The starting design was a 125-residue nanobody modelled against polyhydroxyalkanoic acid synthase from Methylobacterium, possibly a single domain of that enzyme. It sat with its CDR3 against a strand and a helix of the target, and its CDR1 near the end of that strand.

Target sequence: MAKPLVVVIPYQIGRAEARRRIDARLGQGRDLVQKAGLTMQDPVWDGDTLAFVVGAMGQTVTGTIAVDDEAARVEVKLPMLLGMFSGKVGQVIADKGGELFAA

Starting nanobody: EVQLVESGGGLVEAGGSLRLSCVASGLRIRLYNMAWFRQVPGQEREFVSHIEGNDGSTYYADSVKGRFTISRDNAKNAMYLQMNELKPDDTAVYYCAARLQIIGVNDRNLKYRFWGQGTQVTVSS

This is the structural model for those sequences.
């Protein structure tokens, strides 16, 4: 079974601004995924939760970004074969998320 | 600016108790994983205890389990370490630290982003 990786990224910018910054960066995110040789389906908002799907080496990685007033909760479901990378993936999400939501 | 300020260190006889405090500003401890580390000069920093931001779950190094208790007061934005049954081997500078919550991975290799200045604990025989 895939284990979810969850990163909580606090911010002071508020829900609306956090969502605006995520939307502004979707193109850049898609470009980075494609440069890494991966595929990405178009992300979809359901309320304040963005859902995304990335294809990697015959595996499917799914995730969500749930945005609230004081933090974003990023959840990523890594396939069991990719579980050894969860620590690094989590740290990258924390670093990049912290940068994205900096005041 | 984030600041973590430790207090409550001092000199105590073996078998005694101390309570350390860490007061945070510039971050809300409820949204972070908070930890205590300690360091003896010339040695690597040693993990002591942490408390998870999301649910308050606590974890302890084997060397302190049963003797030390980590707690927090979110309203005061403060974390505490109650240290009982102190031993000379507990002598160290104790540091408060904070990192983002990363759930579902082994915490040993995760980097703490914010650190306090430390408070000295000295346990005499």
């Amino acid at each position: 079974m895939a284990k979810p990786l969850v990163v909580v990224i606090p911010y002071q910018i508020g829900r609306a601004e956090a969502r605006r910054r995520i939307d502004a960066r979707l193109g850049q995110g898609r470009d980075l995924v494609q440069k890494a040789g991966l595929t990405m389906q178009d992300p979809v908002w359901d309320g304040d939760t963005l859902a995304f799907v990335v294809g990697a080496m015959g595996q499917t990685v799914t995730g969500t970004i749930a945005v609230d007033d004081e933090a974003a909760r990023v959840e990523v479901k890594l396939p069991m074969l990719l579980g050894m990378f969860s620590g690094k993936v989590g740290q990258v999400i924390a670093d990049k998320g912290g940068e994205l939501f900096a005041a | 600016e984030v600041q973590l300020v430790e207090s409550g260190g001092g000199l105590v006889e073996a078998g005694g108790s101390l309570r350390l405090s860490c007061v945070a500003s510039g971050l809300r401890i409820r949204l972070y994983n908070m930890a205590w580390f300690r360091q003896v000069p010339g040695q690597e920093r040693e993990f002591v205890s942490h408390i998870e931001g999301n649910d308050g779950s606590t974890y302890y190094a084997d060397s302190v389990k049963g003797r030390f208790t980590i707690s927090r007061d979110n309203a005061k934005n403060a974390m505490y370490l109650q240290m009982n049954e102190l031993k000379p081997d507990d002598t160290a500078v104790y540091y408060c630290a904070a990192r983002l919550q990363i759930i579902g991975v082994n915490d040993r290799n995760l980097k703490y982003r914010f650190w306090g200045q430390g408070t000295q604990v000295t346990v005499s025989s």

Residues are numbered sequentially along each chain, not by an antibody scheme. In CDR3, Gln101 and Ile103 made backbone hydrogen bonds with the target's Val8 and Val6, while Leu100, Ile102 and Val105 supplied nonpolar contacts. In CDR1, Leu31 and Tyr32 rested on the target's Pro10, and Arg28 and Arg30 formed salt bridges with its Glu70.

All structures and binding effects described here came from prediction rather than laboratory measurement. Each mutant was built on, and compared with, the best design so far, called the baseline. Replacements always refer to nanobody residues.

Given L31E+Y32R, the model expected diminished binding. Glu31 still lay against the target's Pro10, but Arg32 only grazed it, and the nanobody's Gln101 stopped packing against Val8. Charged groups probably made poor cover for a nonpolar proline ring, though neither replacement was tested alone.

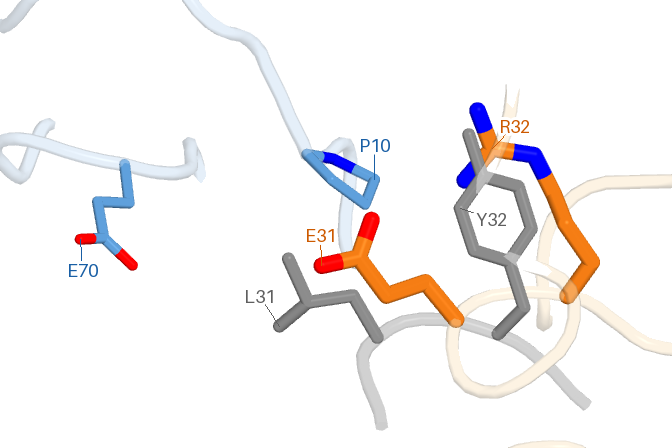
L31E+Y32R near the target's Pro10 and Glu70, with old side chains in gray, new ones in orange and target residues in blue. Only one of the repeated predictions is pictured each time, with dashes for its possible hydrogen bonds; the description keeps to bonds found in a majority of the models.

Computed against the baseline, I103V was negative for binding. The backbone hydrogen bond to the target's Val6 survived, but the packing against that residue was lost. Valine is one carbon smaller than isoleucine and apparently could not reach as far.

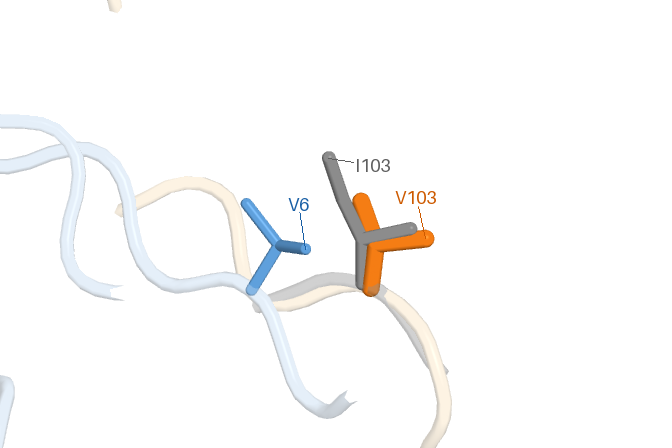
I103V beside the target's Val6.

Once V105H was introduced, the nanobody became a weaker predicted binder. Val105 had fitted against Ser86 and Gly87 on the target's helix, whereas the mutant could not be placed reliably. A larger, more polar ring may have been hard to accommodate so close to the helix backbone.

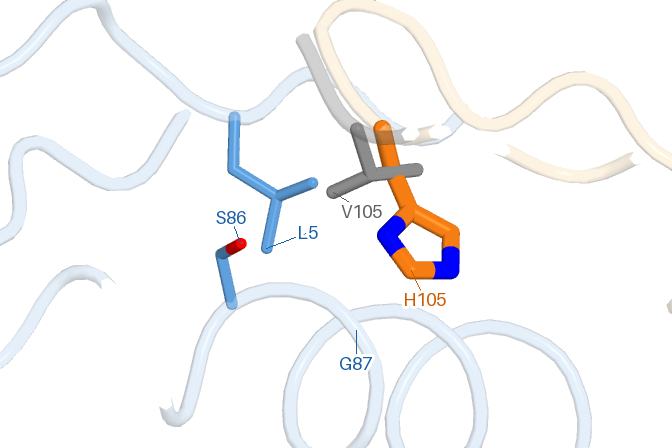
V105H with the target's Leu5, Ser86 and Gly87.

After R28I+I102M, the nanobody was expected to bind far more loosely, and its position on the target became uncertain. Isoleucine could not reproduce Arg28's salt bridge to the target's Glu70, and flexible methionine displaced a branched side chain that had sat against Val7 and Gly90. Either or both could have been responsible.

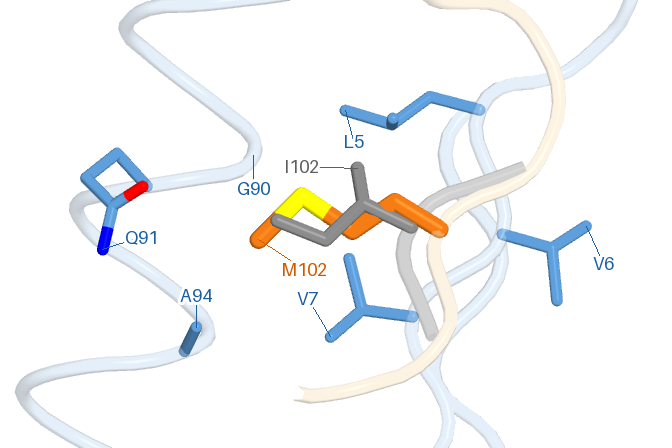
I102M among target residues including Val7, Gly90 and Ala94.

Predicted affinity following Y32W+I103F turned out higher, and this mutant became the baseline. Trp32 covered the target's Pro10 as tyrosine had, and Phe103 kept both the backbone bond and the packing with Val6. The larger rings may have buried more nonpolar surface against the same partners.

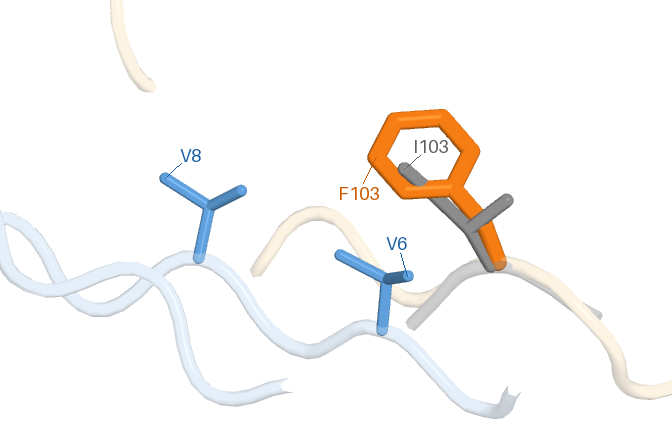
I103F next to the target's Val6 and Val8.

With F103I engineered into this baseline, the target was predicted to find it a looser partner. Isoleucine made the same kinds of contact with the target's Val6 as phenylalanine. Because Trp32 stayed in place, this reversal showed that Phe103 contributed in its own right, plausibly through its broader surface. It was retained.

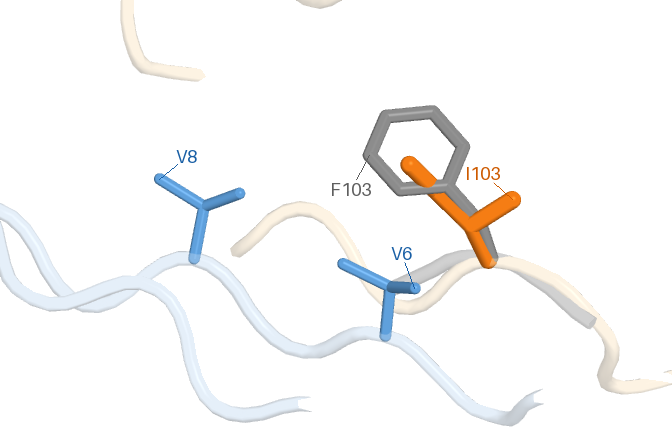
F103I alongside the target's Val6 and Val8.

Given G104R+K111R, the model expected greatly diminished binding and found no dependable placement. Gly104 had lightly brushed the target's Lys3, Pro4 and Ser86, and Lys111 its Gln91. Arginine at 104 might have crowded the turn or repelled Lys3, but its effect could not be separated from the more conservative replacement at 111.

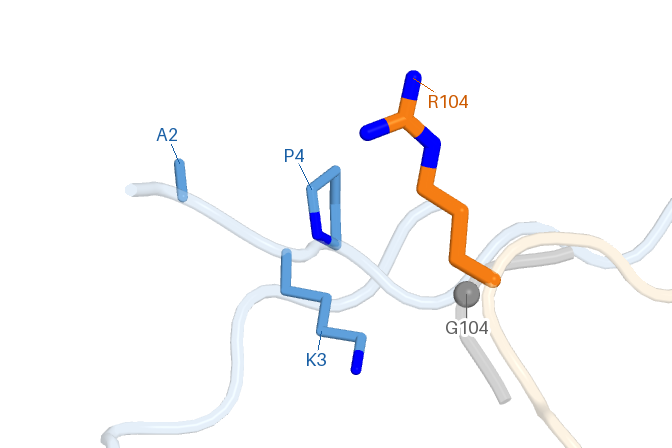
G104R near the target's Ala2, Lys3 and Pro4.

For L27F, the computed outcome was essentially flat, and the baseline stayed. Neither side chain touched the target consistently. Elsewhere, Leu100 gained packing on the target's Ile9 and Arg113 on Gly98, while Arg28's salt bridge and Gln101's packing on Val8 disappeared. These shifts may have cancelled out.

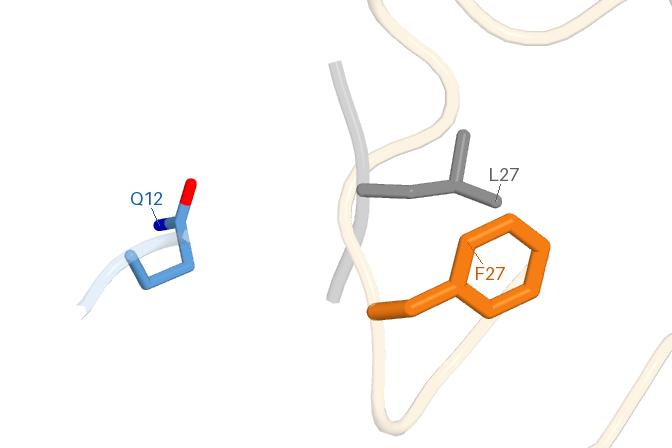
L27F near the target's Gln12.

Once G26N was introduced, the modelled nanobody bound about as tightly as before, so the replacement was not kept. Both residues hydrogen-bonded to the target's Gln12 through their backbone, an interaction that needs no particular side chain.

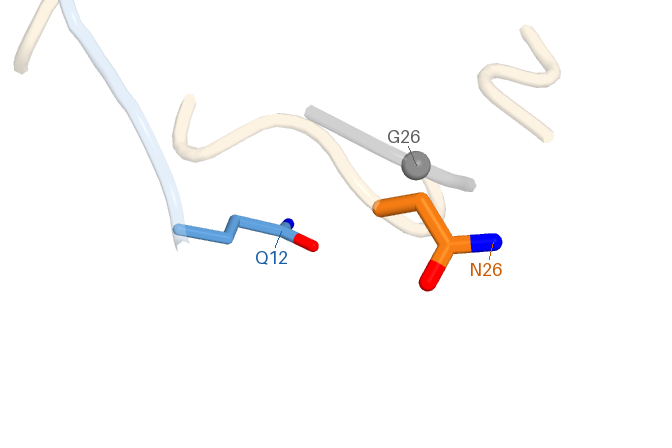
G26N beside the target's Gln12.

After L110N, the nanobody was predicted to bind more tightly, and the mutant became the baseline. Leu110 had only skimmed the target's Gln91, and Asn110 had no consistent partner, although neighbouring Asn109 now packed against Gly87. A polar residue may have suited this little-buried spot and let the loop settle, but the contacts gave only a partial explanation.

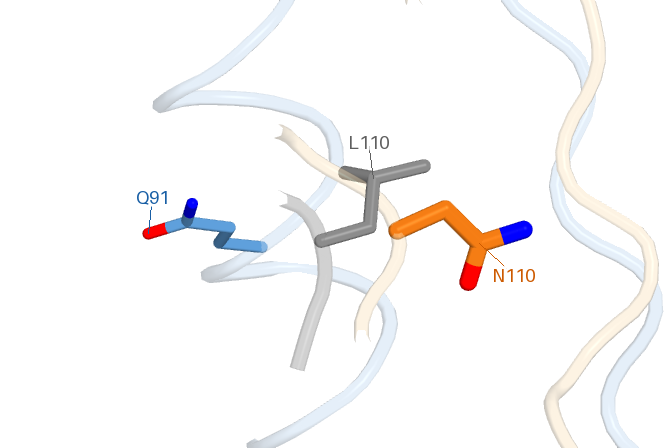
L110N with the target's Gln91.

Modelled affinity following R113Y turned out much lower. Arg113 had lain across the target's Ala94 and formed a salt bridge with Asp95, whereas tyrosine hydrogen-bonded to Gln91 and Asp95. Leu100 gained contact with Pro10, and Asn109 lost Gly87. The neutral, rigid ring was probably a poor substitute for a long, flexible, positive side chain along this helix.

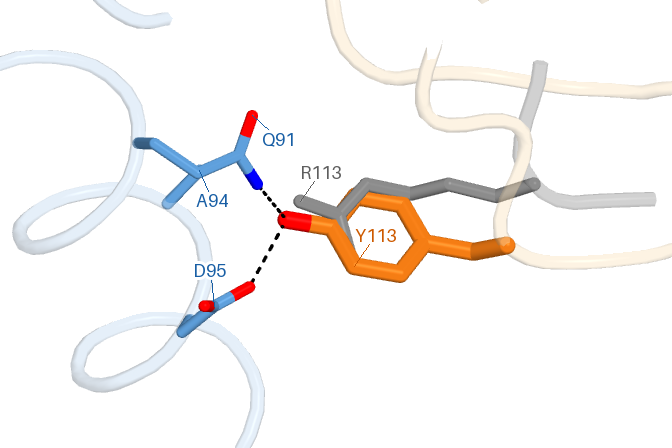
R113Y facing the target's Gln91, Ala94 and Asp95.

With N33D built in, the target was expected to find the nanobody a looser partner. Neither residue made a lasting contact with the target, so the contacts did not explain the result. The added negative charge may have unsettled the surrounding loops.

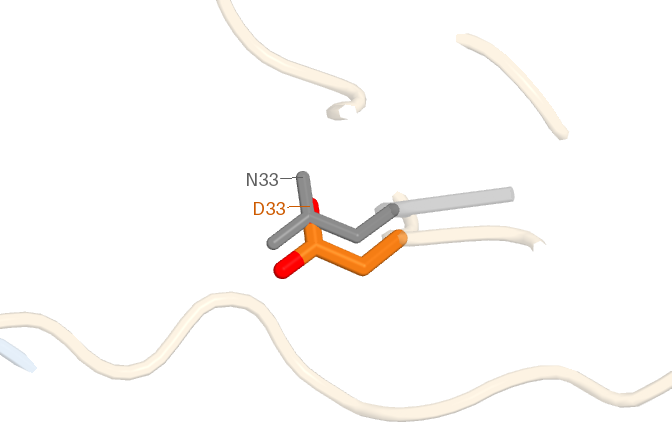
N33D, with no target residue close enough to be drawn.

Given L31P, the model expected sharply diminished binding and could no longer position the nanobody with confidence. Leu31 had been packed against the target's Pro10 and Glu70. Proline shortens that nonpolar reach, removes a backbone NH and restricts the backbone, any of which could have disrupted CDR1.

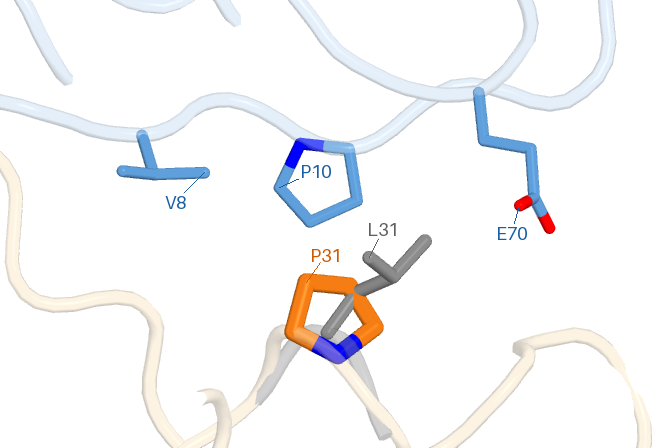
L31P laid onto the earlier design's pose, with the target's Val8, Pro10 and Glu70.

Computed against the baseline, R30F was strongly negative for binding. Arg30 had formed a salt bridge with the target's Glu70, and the mutant had no well-defined binding position. Phenylalanine offers a carboxylate neither positive charge nor a hydrogen-bond donor, which suggested that this pairing helped anchor CDR1.

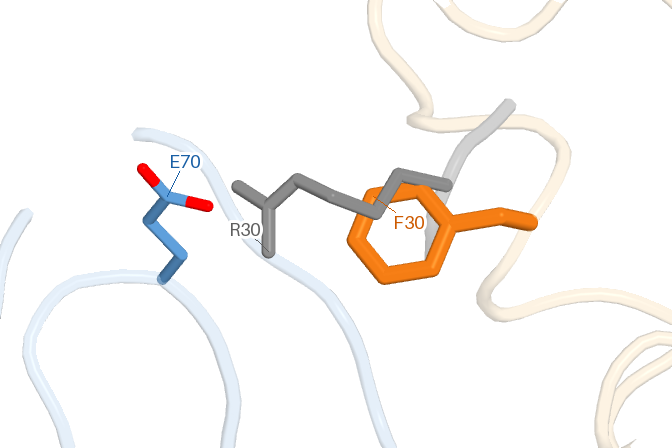
R30F opposite the target's Glu70.

Once L100I was introduced, the nanobody became a tighter predicted binder, and the replacement was carried forward. Leu100 had packed on the target's Ala94, while isoleucine reached Ile9 as well, so its earlier branching seemed to fit better between strand and helix. Ile102 gained packing on Gly90, Lys111 a backbone hydrogen bond to Gln91, and Arg113 a hydrogen bond to the Gly98 backbone. Gln101's packing on Val8, Asn109's on Gly87 and Arg113's salt bridge to Asp95 were lost, so none of these appeared indispensable.

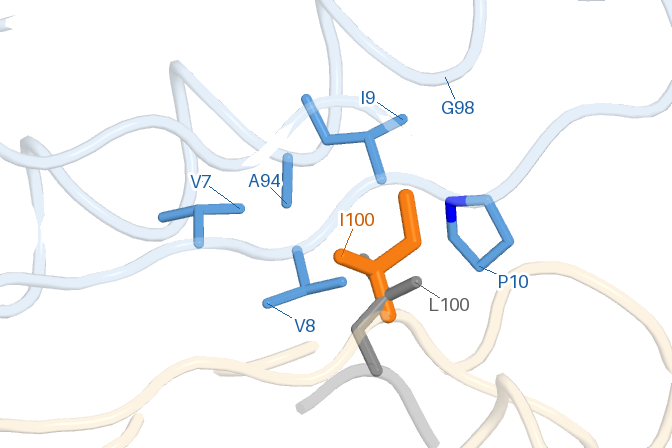
L100I among target residues including Ile9, Pro10 and Ala94.

After E52R, the nanobody was expected to bind much as before, and the baseline was unchanged. This CDR2 position had no steady contact with the target in either form, which probably explained why even a charge reversal mattered so little.

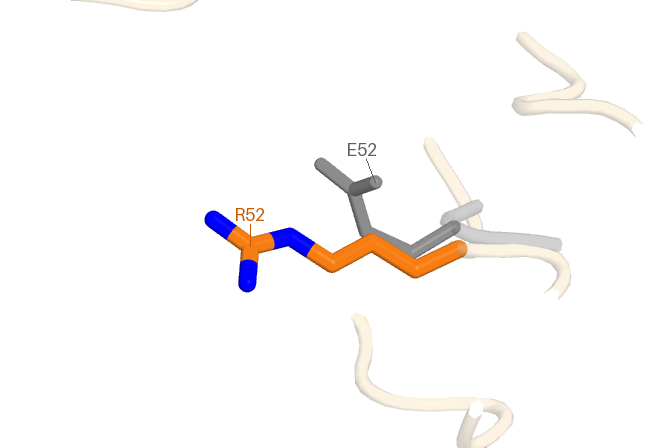
E52R, with no target residue near enough to be shown.

Predicted affinity following R28A turned out lower. The salt bridge to the target's Glu70 was gone, alanine only brushed Gln12, and Lys111 lost its backbone bond to Gln91. This single replacement suggested that Arg28's charge and reach were useful even with Arg30 still present.

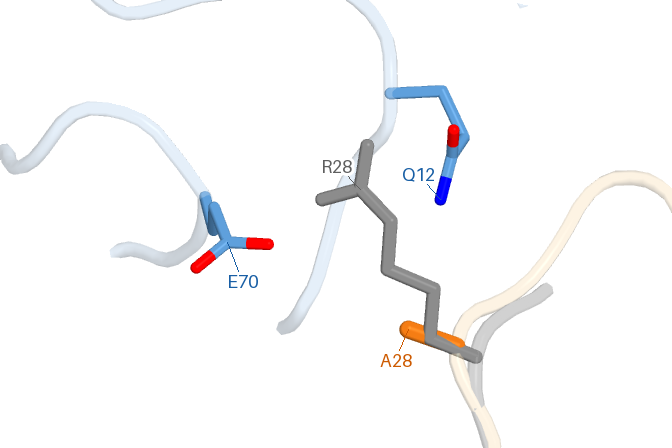
R28A with the target's Gln12 and Glu70.

The best design overall carried Y32W+L100I+I103F+L110N. It was predicted to bind far better than the starting nanobody, and its interface was modelled with confidence.

Final nanobody: EVQLVESGGGLVEAGGSLRLSCVASGLRIRLWNMAWFRQVPGQEREFVSHIEGNDGSTYYADSVKGRFTISRDNAKNAMYLQMNELKPDDTAVYYCAARIQIFGVNDRNNKYRFWGQGTQVTVSS

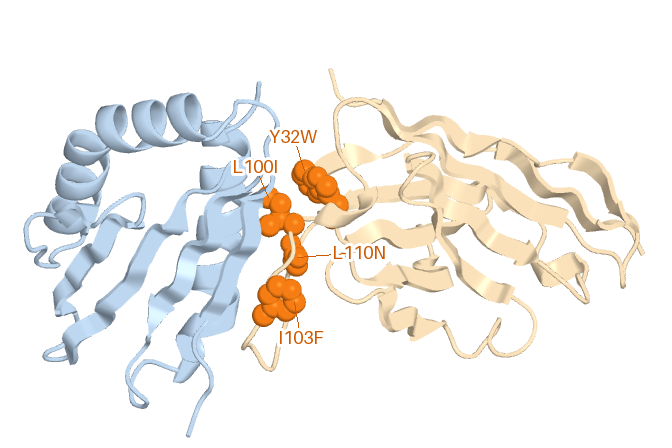
The whole final complex, with the target in pale blue, the nanobody in pale orange and the side chains that differ from the start as orange spheres.

For this target, the predictions favored a CDR3 that paired its backbone with the target's Val6 and Val8, through positions 103 and 101, and presented well-fitted nonpolar side chains around that pairing. Phenylalanine was preferred at 103 against Val6, and isoleucine at 100 against Ile9 and Ala94. Ile102 sat against Val7, Gly90 and Ala94, and compact Val105 against Ser86 and Gly87. Further along the helix, the model favored polar Asn110, whose backbone in the final design joined that of Lys111 in bonding to Gln91, and a long, flexible arginine at 113 reaching Gly98.

In CDR1, the predictions favored arginines at both 28 and 30 for the target's Glu70, with leucine at 31 and an aromatic ring at 32 over Pro10. They argued against removing either arginine, charging the pair that covered Pro10, or using proline at 31, aspartate at 33, a smaller side chain at 103, histidine at 105 or tyrosine at 113. I102M and G104R+K111R also warranted caution, although those replacements were never tested singly. The replacements tried at 26, 27 and 52 made little predicted difference.